Designing a nanobody against an integron cassette protein

The chemical problem at this site is to satisfy charge and hydrophobicity at close quarters. The target, a bacterial integron cassette protein, presents a strand on which acidic side chains alternate with aliphatic ones, with tyrosines and lysines in the surrounding loops. A binder has to make up for the water it strips from the polar groups while fitting the nonpolar surface between them.

Target sequence: MKSSKPGEATSVSVENITPFGIWLYVKDKEYFLNYKDYPYFKDQTLNAIQNVQLLHGFHLYWPELDVDLEIDNLENPEKYPLKYNKQ

Starting nanobody (VHH): QVQLVESGGGLVQAGDSLTLSCAASGRSISDYDTGWFRQHPGKEREFVASIRRVRGKIYYADSVKGRFTISRDDVKNMVYLQMNSLKPEDTAVYYCAARRFGQGALTVGDADYWGQGTQVTVSS

Predicted starting complex, target first:
């Protein structure tokens, strides 16, 4: 077991924070959340970005940032296009 | 997807109370962050209140804090805005809005669904 923290789910973690986005590990897959599509994470503290929870096996929640995403949104962005026509 | 219809607007006197309702159809309101915005004549829509679908966290604009209360009823598929101590400055068209995913309070830019609006007029 690489890194484990007492009382936390080991199935979700932020593995890397870069100038262009964050790398998120969920179960056995990695996702890159670029700041253009996920501005929630830009200029936030390391603790806030790393404090992520996997709820019900598919909900991703950052309590300090109050960000709510789902794995399905990350895998299938075309299912959740922006409703309003904004650039 | 989800359709939103506001009701309960009208003409009231300063100091009165009024409850706005937002009926959702097509989908369960429990799948969405929901909230209320308002638009004063000649101005852009402004945030009033919202409630997150995750854990029910509630946000209010400073101008309405302590006077307005947002709530929702997942069984009736309704979102409410209880407005107390109304002022002439509260006169606006009030819109119900919803968002599937996001951060914090709803914003005009991240709301995906909107109602048609209901007029609230507060006379002095």
């Amino acid at each position: 077991m690489k890194s484990s923290k007492p009382g936390e789910a080991t199935s979700v973690s932020v593995e890397n924070i870069t100038p262009f986005g964050i790398w998120l590990y969920v179960k056995d897959k990695e996702y890159f959340l670029n700041y253009k599509d996920y501005p929630y994470f830009k200029d936030q503290t390391l603790n806030a970005i790393q404090n992520v929870q996997l709820l019900h096996g598919f909900h991703l929640y950052w309590p300090e940032l109050d960000v709510d995403l789902e794995i399905d949104n990350l895998e299938n962005p075309e299912k959740y296009p922006l409703k309003y026509n904004k650039q | 997807q989800v359709q939103l219809v506001e009701s309960g607007g009208g003409l009231v006197q300063a100091g009165d109370s009024l409850t706005l309702s937002c009926a959702a159809s097509g989908r369960s309101i429990s799948d969405y962050d929901t909230g209320w915005f308002r638009q004063h004549p000649g101005k852009e829509r402004e945030f009033v209140a919202s409630i997150r679908r995750v854990r029910g966290k509630i946000y209010y604009a400073d101008s309405v804090k302590g006077r307005f209360t947002i709530s929702r009823d997942d069984v009736k598929n309704m979102v409410y805005l209880q407005m107390n101590s109304l002022k002439p400055e509260d006169t606006a068209v009030y819109y119900c809005a919803a968002r599937r995913f996001g951060q914090g309070a709803l914003t005009v830019g991240d709301a995906d669904y909107w109602g048609q609006g209901t007029q609230v007029t507060v006379s002095s």

All structures and outcomes here are computational predictions, and none comes from an assay. Residues are numbered sequentially along each chain, without an antibody numbering scheme.

In the starting model, the binder's CDR2 faces the target's Asp66, Asp68 and Glu70, while CDR3 pairs with the backbone of that strand. Each variant is compared with the best design so far, the parent sequence. Swapped residues are always the binder's, and the partners they contact are the target's.

1. With arginine in place of both Phe101 and Gln103 and aspartate in place of Gly109, all in CDR3, the variant is predicted to bind worse. In the parent sequence, Phe101 lies against the target's Leu69, Glu70, Asn73 and Tyr80, and Gln103 against Tyr40 and Val67. No reliable pose emerges, perhaps because these largely uncharged surfaces accommodate arginine poorly.

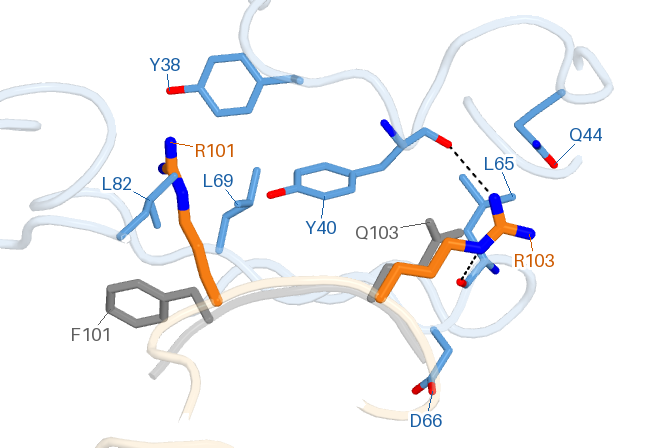
Arginine at binder positions 101 and 103 near the target's Tyr40, Leu65 and Leu69, with old side chains gray, new ones orange and target residues blue. In every panel, a dashed line is a polar contact in that particular model; the text follows the consensus of the predictions, so the two can differ.

2. Phenylalanine in place of Gln103, tyrosine in place of Gly109 and lysine in place of Ala111 give worse predicted binding. Phenylalanine cannot make the hydrogen bond from Gln103 to the target's Leu65 backbone, and the other positions had little contact. The placement is too uncertain to say more.

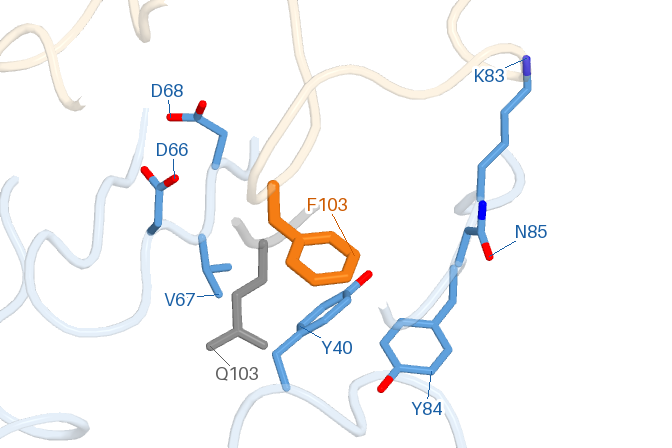
Phenylalanine in place of Gln103, with the target's Tyr40, Asp66 and Val67.

3. Lysine in place of both Arg53 and Tyr59, with aspartate in place of Arg100, is predicted to bind far better. The pose shifts. Lys53 keeps the salt bridge to the target's Glu70 but not Asp68, Lys59 gives up the hydrogen bond to Asp66, and Asp100 rests on Tyr80 where arginine only grazed the acids. The binder's Arg55 gains packing on the target's Leu55 and Tyr61 and a salt bridge to Asp66. That reseating may explain the gain, though no swap is isolated. This becomes the parent sequence.

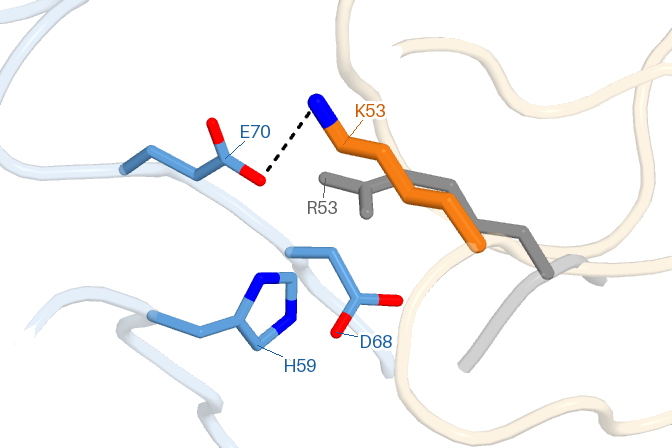
Lysine in place of Arg53, with the target's His59, Asp68 and Glu70.

4. The next variant has arginine in place of both Asp100 and Gly104 and alanine in place of Gln103, and is predicted to bind far worse. It finds no dependable pose. Alanine removes most of the side chain that lay on the target's Tyr40 and Val67, and arginine may crowd the backbone pairing between Gly104 and Asp66.

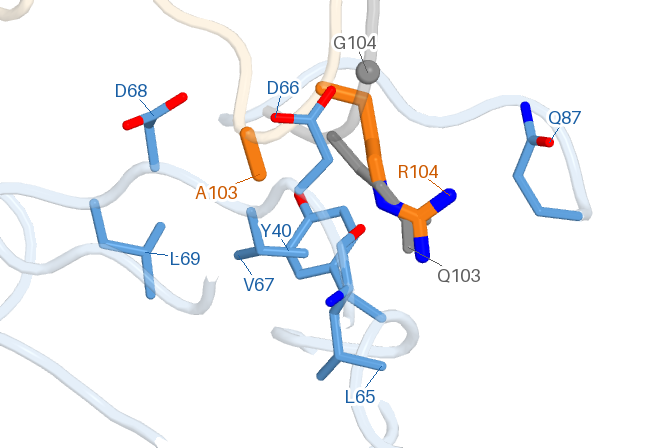
Alanine at binder position 103 and arginine at 104, with the target's Tyr40, Asp66 and Val67.

5. Glutamate in place of Arg27, threonine in place of Val54 and asparagine in place of Asp112 make predicted binding much worse. Position 27, in CDR1, makes no steady contact either way. Thr54 trades the target's Phe58 and His59 for Tyr61 and a hydrogen bond to Asp68, while neutral Asn112 forfeits salt bridges to Lys83 and Lys86. The binder's Arg55 also loses Leu55 and Asp68, so the new hydrogen bond seems poor compensation.

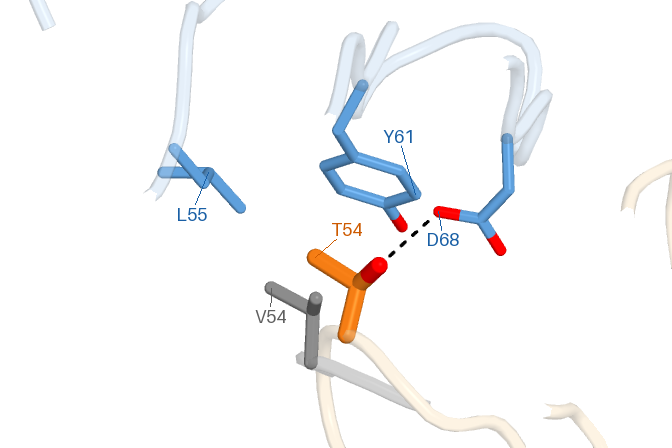
Threonine in place of Val54, with the target's Leu55, Tyr61 and Asp68 and the old binder laid onto the new pose.

6. With arginine in place of Lys53 and serine in place of both Lys57 and Asp100, the nanobody is predicted to bind worse. Arg53 still pairs with the target's Glu70 but no longer packs on His59, Ser100 still meets Tyr80, and position 57 had little contact to lose. The likelier cost is indirect, as the binder's Arg55 loses Leu55, Asp66 and Asp68.

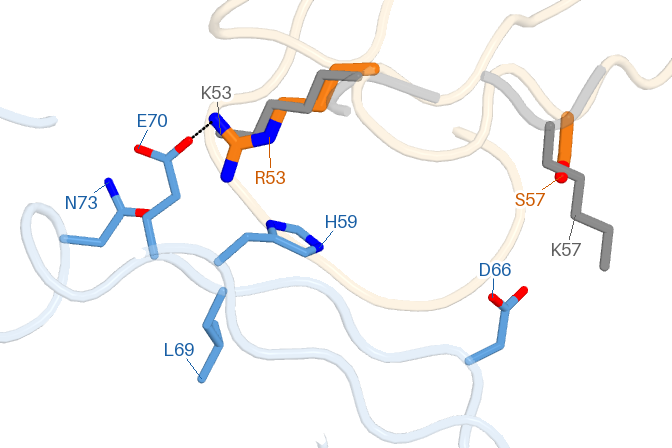
Arginine at binder position 53 and serine at 57, with the target's His59, Asp66 and Glu70.

7. Glycine in place of Arg55, arginine in place of Gly104 and glutamate in place of Asp110 yield far worse predicted binding. No convincing pose remains. Glycine supplies neither the charge that met the target's Asp66 and Asp68 nor the long side chain that lay on Leu55 and Tyr61. Bulk at 104 is again a suspect too.

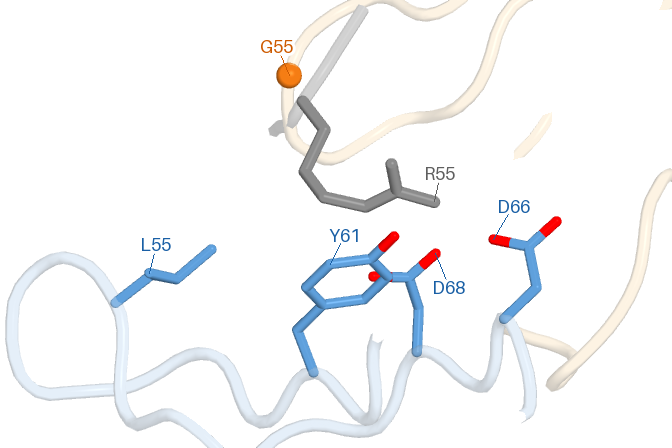
Glycine in place of Arg55, laid onto the earlier pose beside the target's Leu55, Tyr61, Asp66 and Asp68.

8. A variant with valine in place of Arg27, serine in place of Asp110 and proline in place of Ala111 is predicted to bind much worse. None of the old residues did more than brush the target, and Pro111 even adds a backbone hydrogen bond to Lys86. However, the binder's Phe101 loses its backbone hydrogen bond to Lys83 and Asp112 leaves Pro81, suggesting that CDR3 has changed shape.

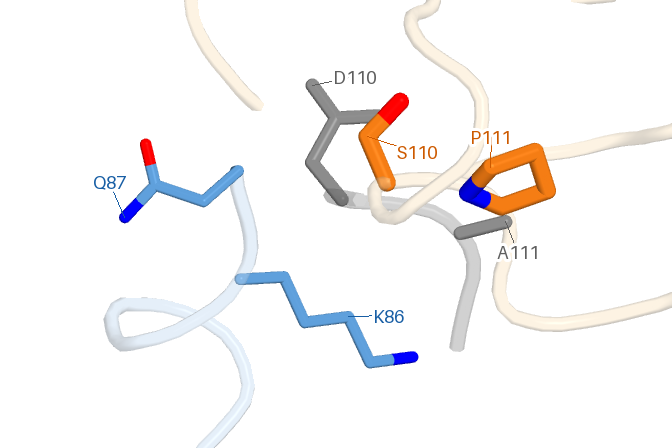
Serine at binder position 110 and proline at 111, with the target's Lys86 and Gln87.

9. Serine in place of both Thr34 and Gly109, with tyrosine in place of Lys59, is predicted to bind better. Tyr59 restores the hydrogen bond to the target's Asp66, while neither serine makes steady contact. The binder's Arg52 gains packing on Asp68, Asp100 on Lys83 and Phe101 on Tyr84, though Asp112 leaves Pro81. Tyrosine is the visible contributor, but the serines could act indirectly. This is the new parent sequence.

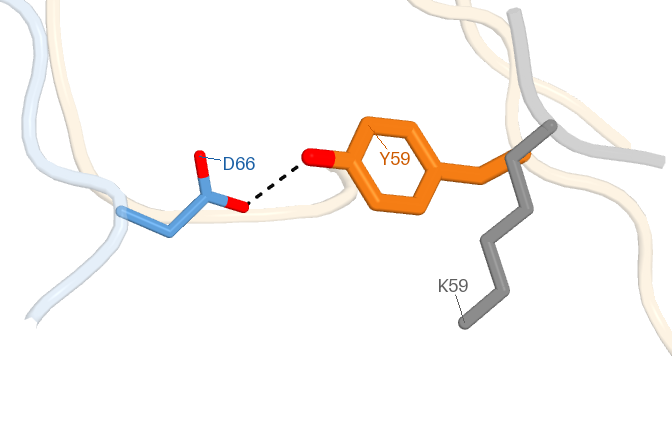
Tyrosine in place of Lys59, with the target's Asp66.

10. Isoleucine in place of Arg55, serine in place of Asp100 and proline in place of Tyr113 leave the nanobody predicted to bind far worse. Ile55 keeps the target's Tyr61 but loses Leu55 and cannot pair with the aspartates. Ser100 retains only a glancing contact with Tyr80, Pro113 gives up Leu82, and the binder's Phe101 comes away from Lys83. A new salt bridge from Lys57 to the target's Asp66 apparently cannot cover these losses.

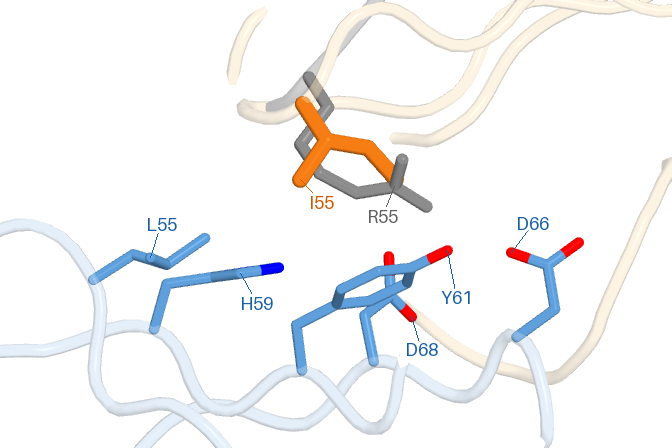
Isoleucine in place of Arg55, with the target's Leu55, Tyr61, Asp66 and Asp68.

11. With phenylalanine in place of Tyr59, histidine in place of Phe101 and arginine in place of Asp112, predicted binding is much worse. Phe59 lacks the hydroxyl that bonded to the target's Asp66. The more polar His101 keeps Leu69 and Asn73 but trades Tyr38, Lys83 and Tyr84 for Asp68 and Tyr80. Arg112 reverses the charge that paired with Lys83 and turns to Tyr84 and the Lys79 backbone. The pose shifts, and the binder's Arg55 loses its salt bridges.

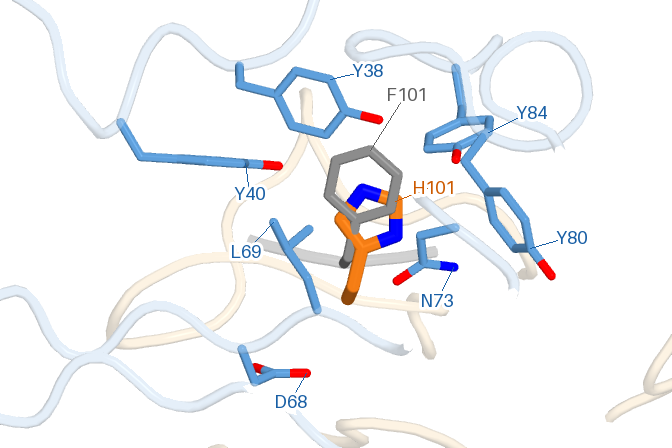
Histidine in place of Phe101, with the target's Tyr38, Leu69, Asn73, Tyr80 and Tyr84.

12. Lysine in place of Phe101, alanine in place of Gly102 and phenylalanine in place of Gln103 are together predicted to bind far worse. The model cannot place this variant reliably. Lysine brings charge where a ring lay on the target's Leu69 and Tyr84, and even a methyl group may hinder the backbone pairing between Gly102 and Asp68.

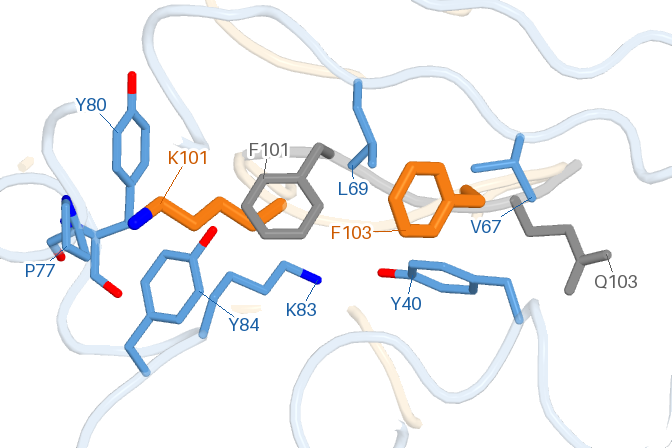
Lysine at binder position 101 and phenylalanine at 103, laid onto the earlier pose beside the target's Tyr40, Val67, Leu69 and Tyr84.

13. Arginine in place of Lys53, glycine in place of Asp100 and tyrosine in place of Phe101 produce much worse predicted binding. There is no trustworthy pose. Arginine has paired with the target's Glu70 before, so suspicion falls more on removing the side chain that met Tyr80 and Lys83, or on adding a hydroxyl to the closely packed ring.

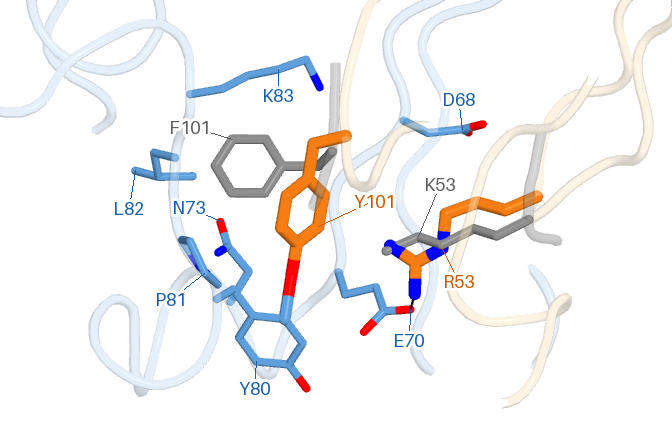
Tyrosine at binder position 101 and arginine at 53, with the target's Glu70, Asn73, Tyr80 and Lys83.

14. Histidine in place of both Arg55 and Asp100, with asparagine in place of Asp110, is predicted to bind far worse. His55 hydrogen-bonds to the target's Tyr61 and Asp66, but it is shorter, mostly neutral and makes no salt bridge. His100 keeps Tyr80, while positions 100, 101 and 110 all lose Lys83, plausibly because the acids near that lysine are gone.

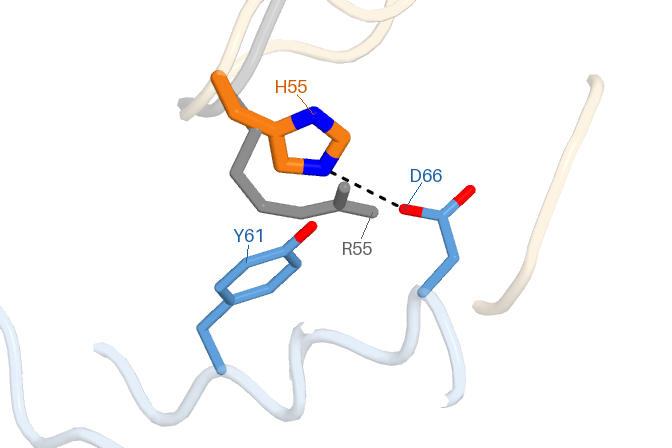
Histidine in place of Arg55, with the target's Tyr61 and Asp66 and the old binder laid onto the new pose.

15. With asparagine in place of both Arg52 and Tyr59 and histidine in place of Val54, the variant is predicted to bind about as well as the parent sequence, which is retained. Asn52 gives up salt bridges to the target's Asp66 and Asp68, and Asn59 loses the hydrogen bond to Asp66. His54 keeps Phe58 and His59 and adds packing and a hydrogen bond with Glu70. Either that compensates, or the lost contacts matter little.

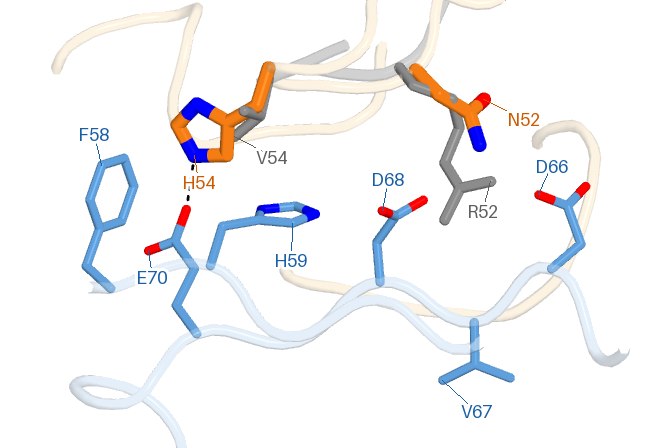
Histidine at binder position 54 and asparagine at 52, with the target's Phe58, His59, Asp68 and Glu70.

16. Methionine in place of Phe101, tyrosine in place of Gly102 and asparagine in place of Gln103 lead to far worse predicted binding. The pose is unresolved. Methionine lacks the flat ring, tyrosine may obstruct pairing with the target's Asp68, and asparagine may be too short to reach the Leu65 backbone.

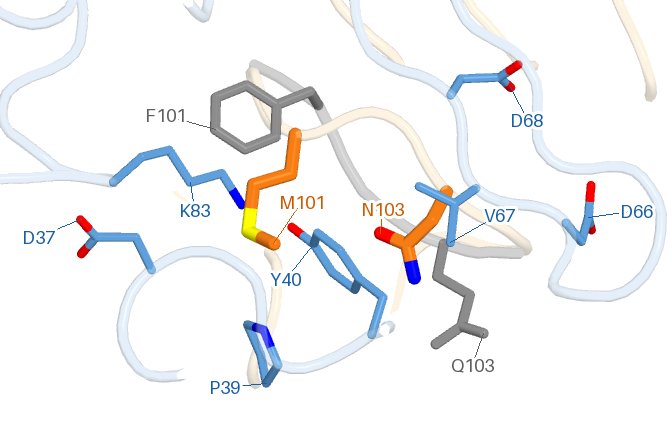
Methionine at binder position 101 and asparagine at 103, laid onto the earlier pose beside the target's Tyr40, Val67 and Asp68.

17. A nanobody with phenylalanine in place of Arg55, methionine in place of Asp100 and arginine in place of Gly102 is predicted to bind much worse. No credible pose appears. The swaps remove the charges beside the target's aspartates and Lys83, and put bulk where the backbones meet.

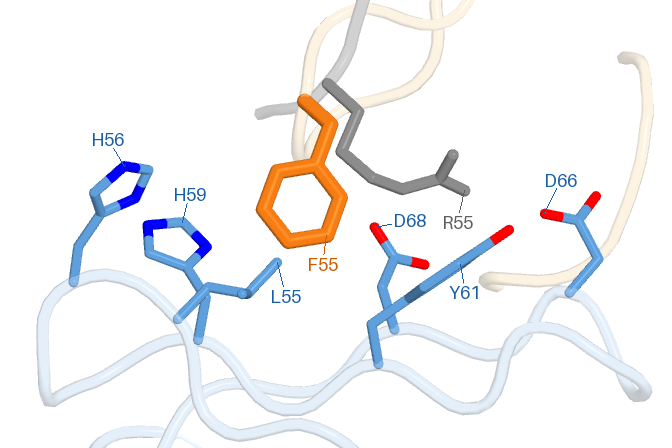
Phenylalanine in place of Arg55, with the target's Leu55, Tyr61, Asp66 and Asp68.

18. Leucine in place of Arg55, arginine in place of Phe101 and alanine in place of Gly104 make predicted binding far worse. The variant has no settled placement. Leucine cannot pair with the target's aspartates, arginine probably suits the Leu69 surface poorly, and alanine may crowd the Asp66 backbone.

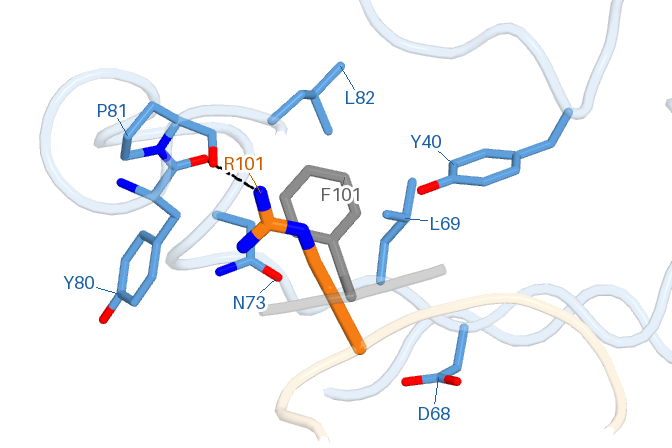
Arginine in place of Phe101, with the target's Leu69, Asn73 and Tyr80.

19. With tryptophan in place of Tyr59, glutamate in place of Asp100 and leucine in place of Tyr113, the variant is predicted to bind much worse. The old residues met the target's Asp66, Tyr80, Lys83 and Leu82. Glutamate preserves the charge, so length or shape may matter, but without a reliable pose the contacts do not explain the result.

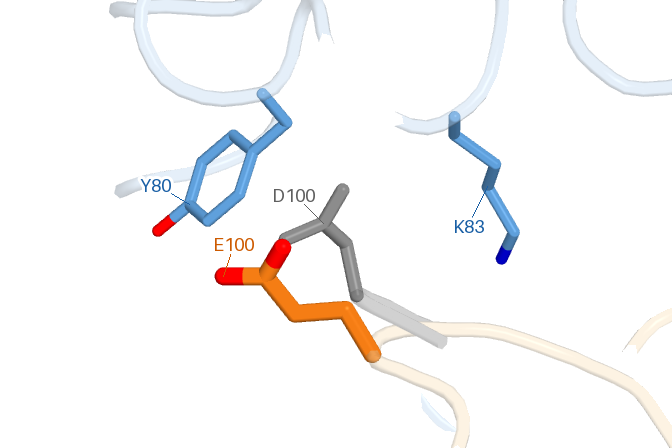
Glutamate in place of Asp100, with the target's Tyr80 and Lys83.

The best design overall is variant 9, which has a confidently modelled interface and is predicted to bind far better than the start. It carries serine in place of Thr34 and Gly109, lysine in place of Arg53 and aspartate in place of Arg100.

Final sequence: QVQLVESGGGLVQAGDSLTLSCAASGRSISDYDSGWFRQHPGKEREFVASIRKVRGKIYYADSVKGRFTISRDDVKNMVYLQMNSLKPEDTAVYYCAARDFGQGALTVSDADYWGQGTQVTVSS

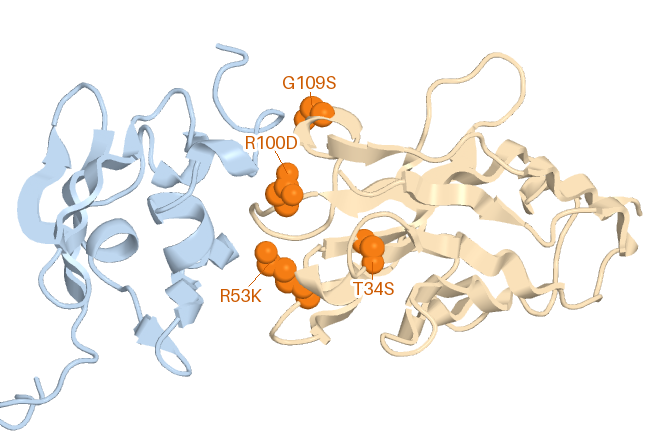
The whole final complex, with the target pale blue, the binder pale orange and side chains that differ from the start as orange spheres.

The predictions favor a binder that meets the target's acidic strand with positive charge from CDR2 and bare backbone from CDR3, although the grouped swaps make each preference an inference. Arginine at binder position 55 combines salt bridges to Asp66 and Asp68 with packing on Leu55 and Tyr61, and lysine at 53 pairs with Glu70. Positions 52, 54 and 59 appear more negotiable.

In CDR3, the favored pattern is phenylalanine at 101 against the target's Tyr38, Leu69 and Tyr84, glycines at 102 and 104 to pair with the strand, and glutamine at 103 against Tyr40 and Val67. Aspartates at 100, 110 and 112 suit the Lys83 loop, with Tyr113 resting on the target's Leu82. The predictions argue against uncharged replacements for Arg55, added bulk at the glycines, charge at 101 or 103, and proline or loss of acidity toward the end of CDR3.